The binder covers a patch of a beta/gamma crystallin from Burkholderiaceae where several strands meet their connecting loops. Exposed phenylalanines lie there among lysines, arginines and aspartates, giving a surface that is partly hydrophobic and partly charged.

The target sequence is: MIRRALAIIALALAQQAYAKPLAIPNDDSAADKAIAITTQYQLTHDNVECLQFDTFDKGTFYVVRVREIRPKACGGAPDVSPTLFFLKIRKSYGRTLMSADGDGSRYVLPKRVTKSD

The starting binder is an antibody Fv: VH: DVQLQESGPSLVKPSQTLSLTCSVTGDSITREDWSWIRKFPGNRLEYMGYVDPDGGTAYNPSLKSRISITRDTSKNQYYLDLNSVTTEDTATYYCANEKFEYWGQGTLVTVSA VL: DIVLTQSPATLSVTPGNSVSLSCRASQSIFFWRHWYQQKSHESPRLLIKYGTNLESGIPSRFSGSGSGTDFTLSINSVETEDFGMYFCQQDSSSPYTFGGGTKLEIK

Co-folded model of the target and the binder:
């Protein structure tokens, strides 16, 4: 009994060990990655508290829509929540590209926003 | 310009594996996702799945693990394998790029005894 | 799966008149909504991407409008070359899905 139980557990662990782990396995991980990239590359002048990250699962990647939210402390017009950009985040290794245009049809490497804004 | 061309058998027997090749010219298949779509008699389109630049795949759950999409980047080709076919898999099969801007001409595959 | 429902199934029109083709999604698909034309014995041809963006080489008589659940393809002054099948499609989430199609035919 013990040997059969250990063999079953070992087989299950071996199957898990051969499964390729995803760097970005779920919506929350995609949002966390998007927050990290947005802050690391300073993709906006907004504080993270003034941003919303909407995740869309595309199968092997996420698209994350980064938009402003405008509670009173963040300024701007109330009830307006403009999209700033999209991030395309691969599930396998977390490779992240940034939208080059407003419709998210073309993606490029993230580029730090310059202070001249 | 990007061009896609499907190739493979036009007749497959039930219970066999349907295997198709998409040959891509004018762009590298490592730069975006590459899809298979099929059109049934009666004009219904079904998205089957894609392979991404890392070799990852996403499949329509309706195909119940019968589907496999693979690629050979040295030949700039990607492939569809559909296992255990029935007459209900009779369709015109298309390959297309990620944005569906470029489609192959389509190949009719008939599943019949 | 996100279901796309197209209406009408068939639309008969005299060339020169304008038409609108409808697509309804079972949930919001935001701007991940696209329109394709397919003529007999041809592959699908992308017309409108992201709901409103005209694909390069598509005549300006085609336009897209609507929201994330109800959206429309409009053809102003239909020409004889426009007859055929029209499909809406979503890539908001996997699996990507197509509508059942609308046949545009000469009246």

All structures and binding outcomes here are predicted by a model, and none is measured in an assay. Numbering runs sequentially along each chain and follows no antibody scheme. Binder residues are marked heavy or light, and unmarked residues belong to the target. Each round mutates the working design, the best so far, and is judged against it.

At the outset, heavy CDR-H2 lies against the loop from K58 to T60, while heavy D33 and heavy D52 form salt bridges with R90 and heavy E98 with K88. Aromatic residues of light CDR-L1 cover F56, V63 and F86, light CDR-L2 meets D103 and S105, and light CDR-L3 holds D57 and K58.

The first round makes heavy G56D, which is expected to strengthen binding. The glycine in CDR-H2 only grazes T60, whereas the aspartate packs against it and hydrogen bonds to S92 of the target. A short polar side chain plausibly uses space that glycine leaves empty. The mutation enters the working design.

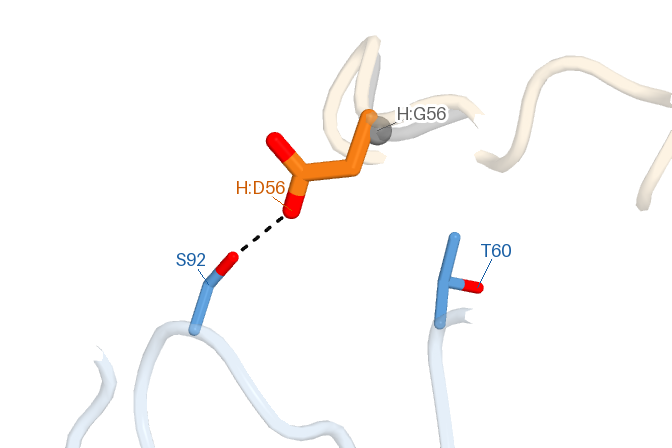
Heavy G56D beside target T60 and S92, with the old residue in gray, the new in orange and the target in blue. Dashes in these pictures mark polar contacts in a single prediction; some don't hold up in repeat predictions, and the text doesn't count them.

Light S92A is modeled next, and it appears to leave binding unaffected. This CDR-L3 position gives up a backbone hydrogen bond to K58 and only brushes F56 and K58, while heavy P53 gains packing on R90. The serine hydroxyl seems dispensable, but the mutation is not adopted.

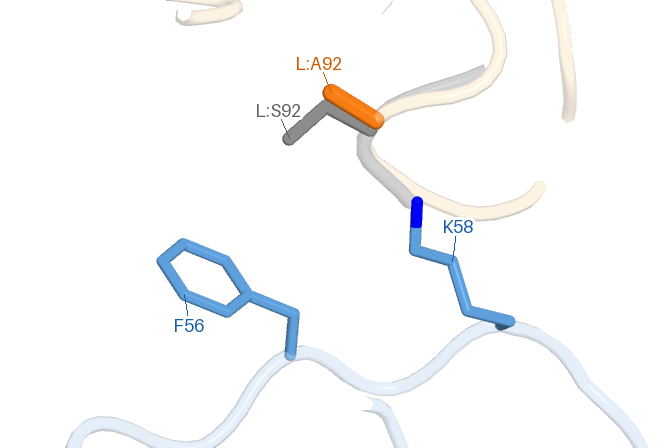
Light S92A with target F56 and K58.

Carrying heavy Y50W + light F31Y, the binder forms a weaker predicted interaction than the working design. The tryptophan packs on K58, T60 and F61 and still hydrogen bonds to T60, but lacks the tyrosine's bonds to the backbone of K58 and T60. Light Y31 packs on F86 and D103 just as the phenylalanine does. The lost backbone bonds are a plausible cause, though neither mutation is tested alone, and both are dropped.

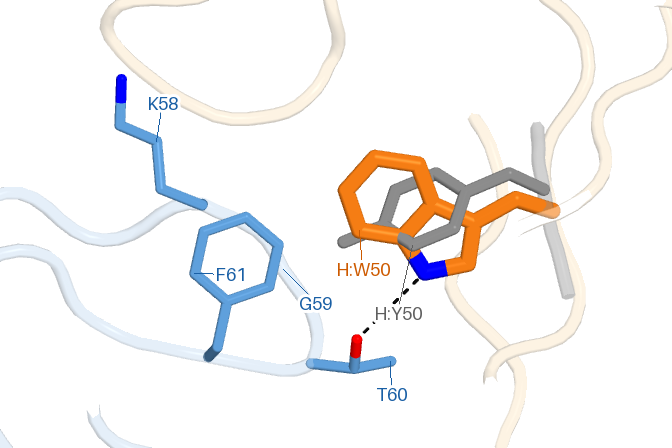
Heavy Y50W with target K58, G59, T60 and F61.

Once heavy D52L + light Y50W is made, the binder is predicted to grip far more loosely. The model finds no reliable placement for it, so its contacts are unknown. Leucine can reproduce neither the hydrogen bond of heavy D52 to T60 nor its salt bridge with R90, although enlarging light Y50, which rests on S105, may also contribute. The pair is discarded.

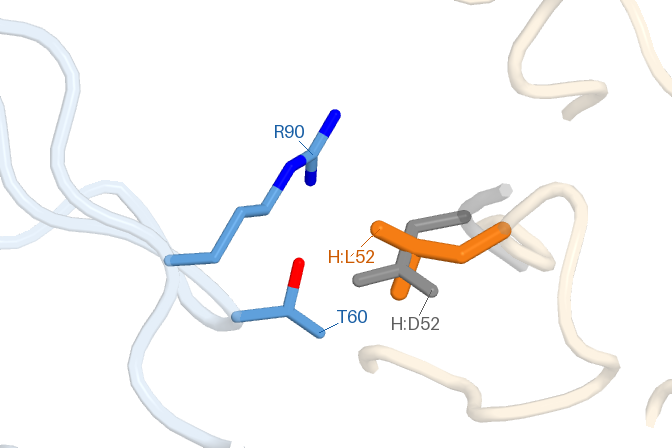
Heavy D52L laid onto the earlier design's pose, with target T60 and R90.

The expectation for light D91E is weaker binding. Both residues hydrogen bond to K58 through their backbone, so the contacts do not explain the loss. The longer side chain may simply fit less well in CDR-L3, and the aspartate stays.

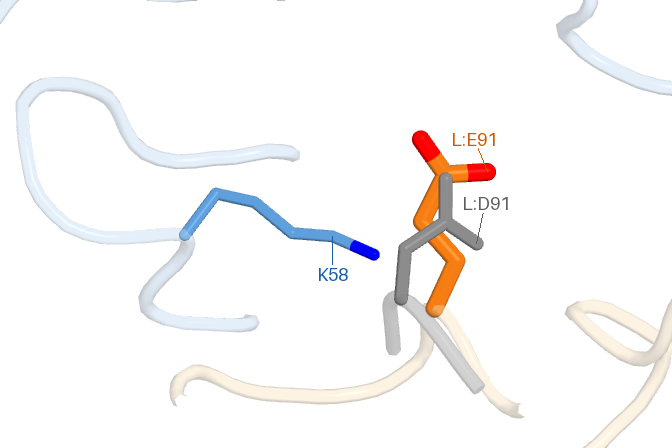
Light D91E with target K58.

The next round models heavy Y50D + heavy D52Y, which appears to impair binding severely. Again no dependable complex emerges. The exchange keeps the composition of CDR-H2 but moves the tyrosine from its site by the backbone of K58 and T60, and the acid from its site by R90. Their exact placement therefore seems to matter, and the working design is unchanged.

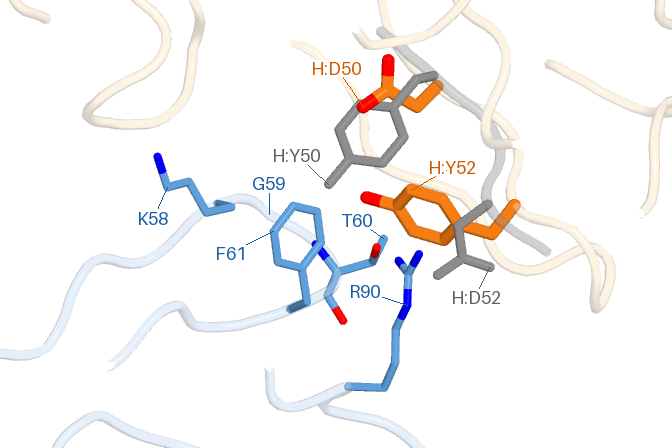
Heavy Y50D + heavy D52Y laid onto the earlier design's pose, with target K58, G59, T60, F61 and R90.

With light F30S + light W32F, the predicted interaction is stronger than that of the working design. Light S30 still packs on F56 and trades packing on R65 for a hydrogen bond to it. Light F32 retains F56, K58 and V63 but leaves F86. Nearby, light D91 gains a salt bridge with K58, while light S92 loses its backbone bond to that lysine. Smaller residues may let CDR-L1 settle more comfortably on the strands. Both mutations are carried forward, with the credit undivided.

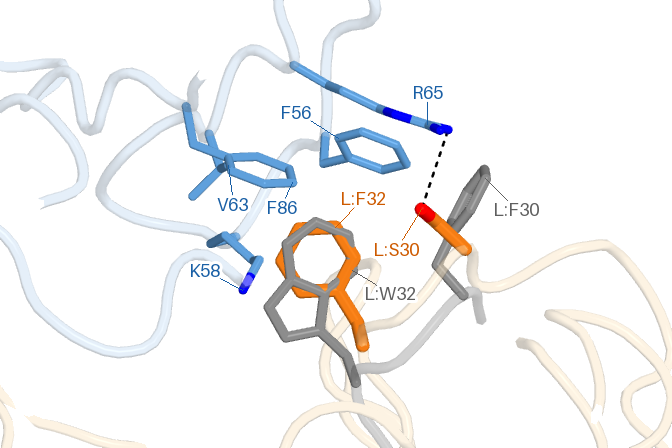
Light F30S + light W32F with target F56, K58, V63, R65 and F86.

After heavy T57I + light S93W, the modeled grip is looser. Heavy position 57 only skims T60 with either residue. The tryptophan packs on F56 and D57, where serine scarcely reaches D57, but light Y96 loses its packing on K58. The added bulk may disturb CDR-L3, although the isoleucine cannot be excluded as a cause. Neither is kept.

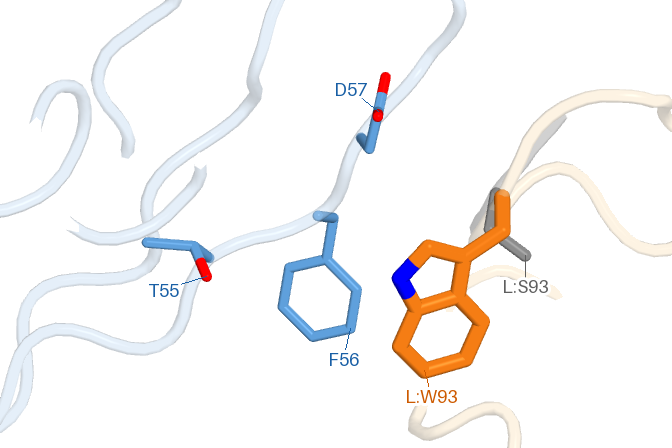
Light S93W with target T55, F56 and D57.

Light F31S + light S93K is expected to strengthen binding. Light S31 gives up most of the phenylalanine's contact with F86, light K93 is as marginal to D57 as the serine, and light S92 gains packing on F56. These contacts hardly account for the gain, though a lysine near D57 could add some electrostatic attraction. Both mutations join the working design.

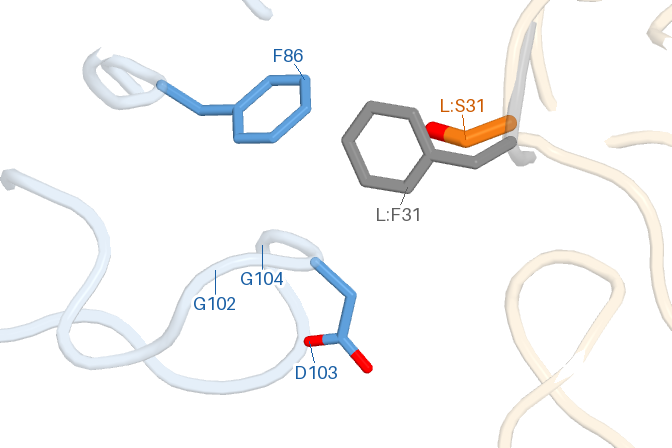
Light F31S with target F86, G102, D103 and G104.

In the model, light S92E appears to leave binding essentially unchanged. Glutamate packs on F56 as serine does, and light S31 gains a hydrogen bond to R65. The new charge finds no salt-bridge partner, which may explain why it brings no benefit. The serine is retained.

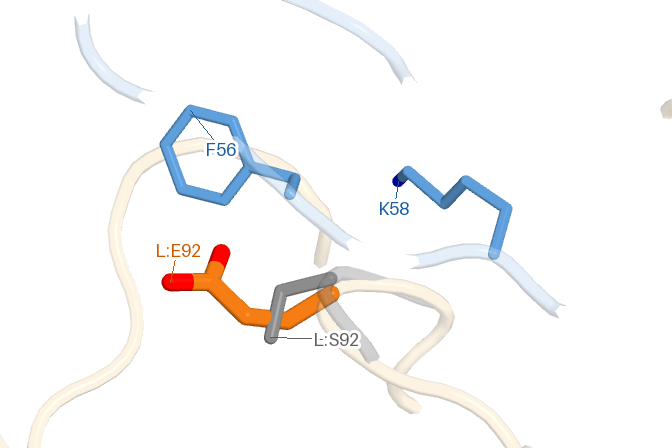
Light S92E with target F56 and K58.

Bearing heavy D54Q + light S92D, the binder makes a weaker predicted interaction. Heavy D54 has a salt bridge with R95 in the working design, whereas the neutral glutamine merely grazes R90. Light D92 still packs on F56, but light S30 loses its hydrogen bond to R65. Since glutamate is tolerated at light position 92, the missing heavy-chain charge is the likelier, though unproven, cause. The pair is rejected.

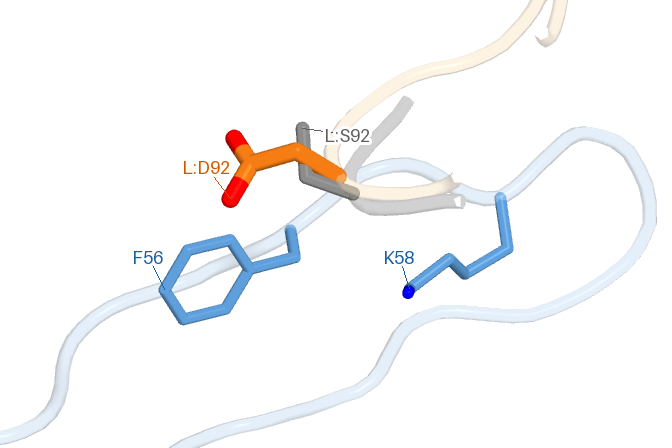
Light S92D with target F56 and K58.

Once light Y50W + light S92G is introduced, the computed grip slackens. The tryptophan packs along D103, G104 and S105 but loses the tyrosine's hydrogen bond to the G104 backbone. Glycine reduces packing on F56 to a slight touch, although light K93 now packs there. Either the lost hydroxyl or a more flexible CDR-L3 could be responsible, and both mutations are set aside.

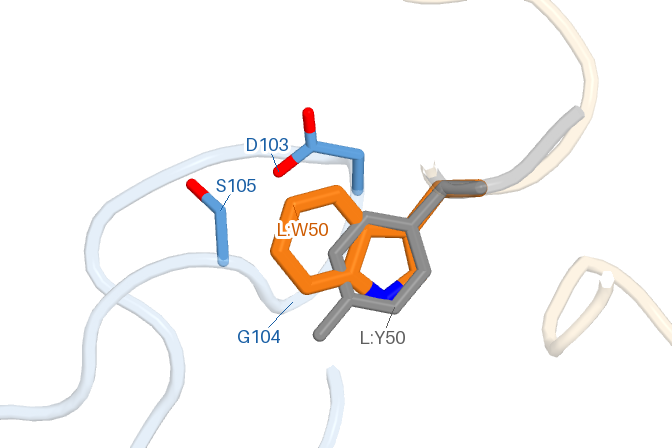
Light Y50W with target D103, G104 and S105.

Light S30Q + light D91Y is expected to weaken binding greatly. The glutamine preserves the contacts with F56 and R65, and the tyrosine preserves the backbone bond to K58. However, light F32 no longer packs on K58, nor light S92 on F56. Together with light D91E, this suggests that light position 91 accommodates larger residues poorly, though the glutamine may share the blame. Neither is adopted.

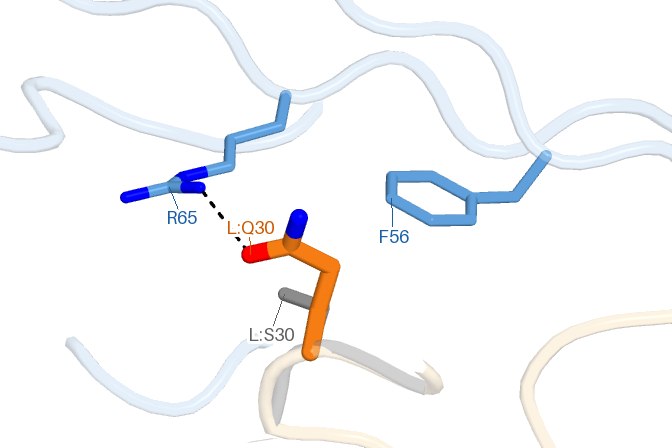
Light S30Q with target F56 and R65.

Light Y96S, modeled alone, appears to impair binding sharply. The tyrosine packs on K58, whereas the serine makes no lasting contact with the target, and light S92 also loses its packing on F56. The ring probably both shelters the aliphatic part of the lysine and supports CDR-L3. The tyrosine remains.

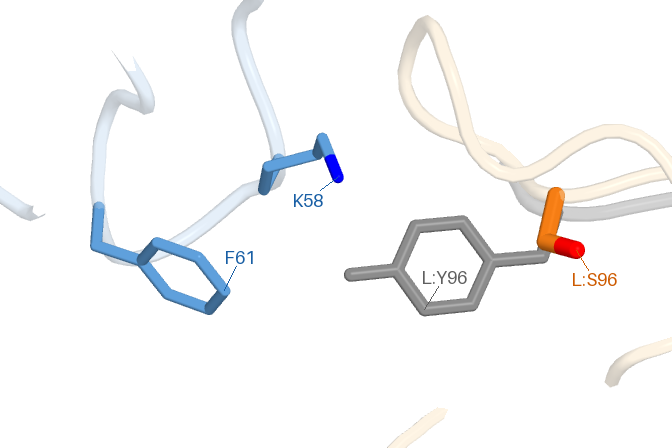
Light Y96S with target K58 and F61.

Carrying light I29L + light S92A, the binder forms a stronger predicted interaction. Light L29 just reaches F56, where isoleucine has no stable contact, and light A92 keeps the packing on that ring. Light S31 now packs on D103 and hydrogen bonds to its backbone, and heavy D54 switches from R95 to R90. Meanwhile heavy D33 loses its salt bridge with R90, and heavy K99 its bond to the S105 backbone. The gain may thus reflect a small reseating of the interface. Light S92A alone is neutral in an earlier background, which hints at the leucine without isolating it. Both are kept.

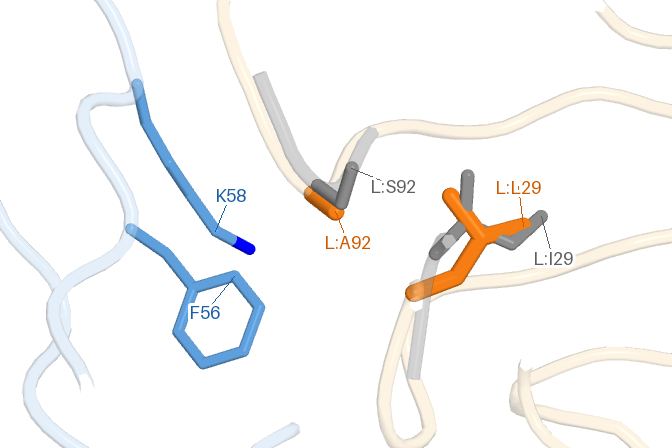
Light I29L + light S92A with target F56 and K58.

This design is the best overall, with a confidently modeled interface and far stronger predicted binding than the start. It carries heavy G56D and light I29L + F30S + F31S + W32F + S92A + S93K.

Its sequence is: VH: DVQLQESGPSLVKPSQTLSLTCSVTGDSITREDWSWIRKFPGNRLEYMGYVDPDGDTAYNPSLKSRISITRDTSKNQYYLDLNSVTTEDTATYYCANEKFEYWGQGTLVTVSA VL: DIVLTQSPATLSVTPGNSVSLSCRASQSLSSFRHWYQQKSHESPRLLIKYGTNLESGIPSRFSGSGSGTDFTLSINSVETEDFGMYFCQQDAKSPYTFGGGTKLEIK

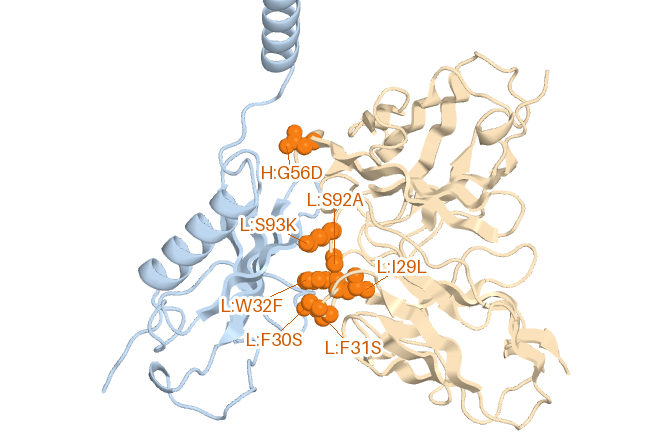
The whole final complex, with the target in pale blue, the binder in pale orange and the side chains that differ from the start as orange spheres.

The predictions favor a binder that holds the loop from K58 to T60 with tyrosines at heavy 50 and light 96, both bonding to its backbone, and a short aspartate at light 91. They favor an acidic CDR-H2, in which heavy D52 and heavy D54 pair with R90 and heavy D56 with K20, while heavy E98 meets K88 throughout. Over F56, V63 and F86, they prefer a phenylalanine at light 32, accompanied by serines at light 30 and light 31 that reach R65 and D103, with a tyrosine at light 50 beside D103 and S105. Light 92 is comparatively tolerant, accepting serine, alanine or glutamate. The changes to avoid are shrinking light Y96 to serine, enlarging light D91 and, on the evidence of paired mutations only, removing the CDR-H2 acids or placing tryptophan at heavy 50, light 50 or light 93.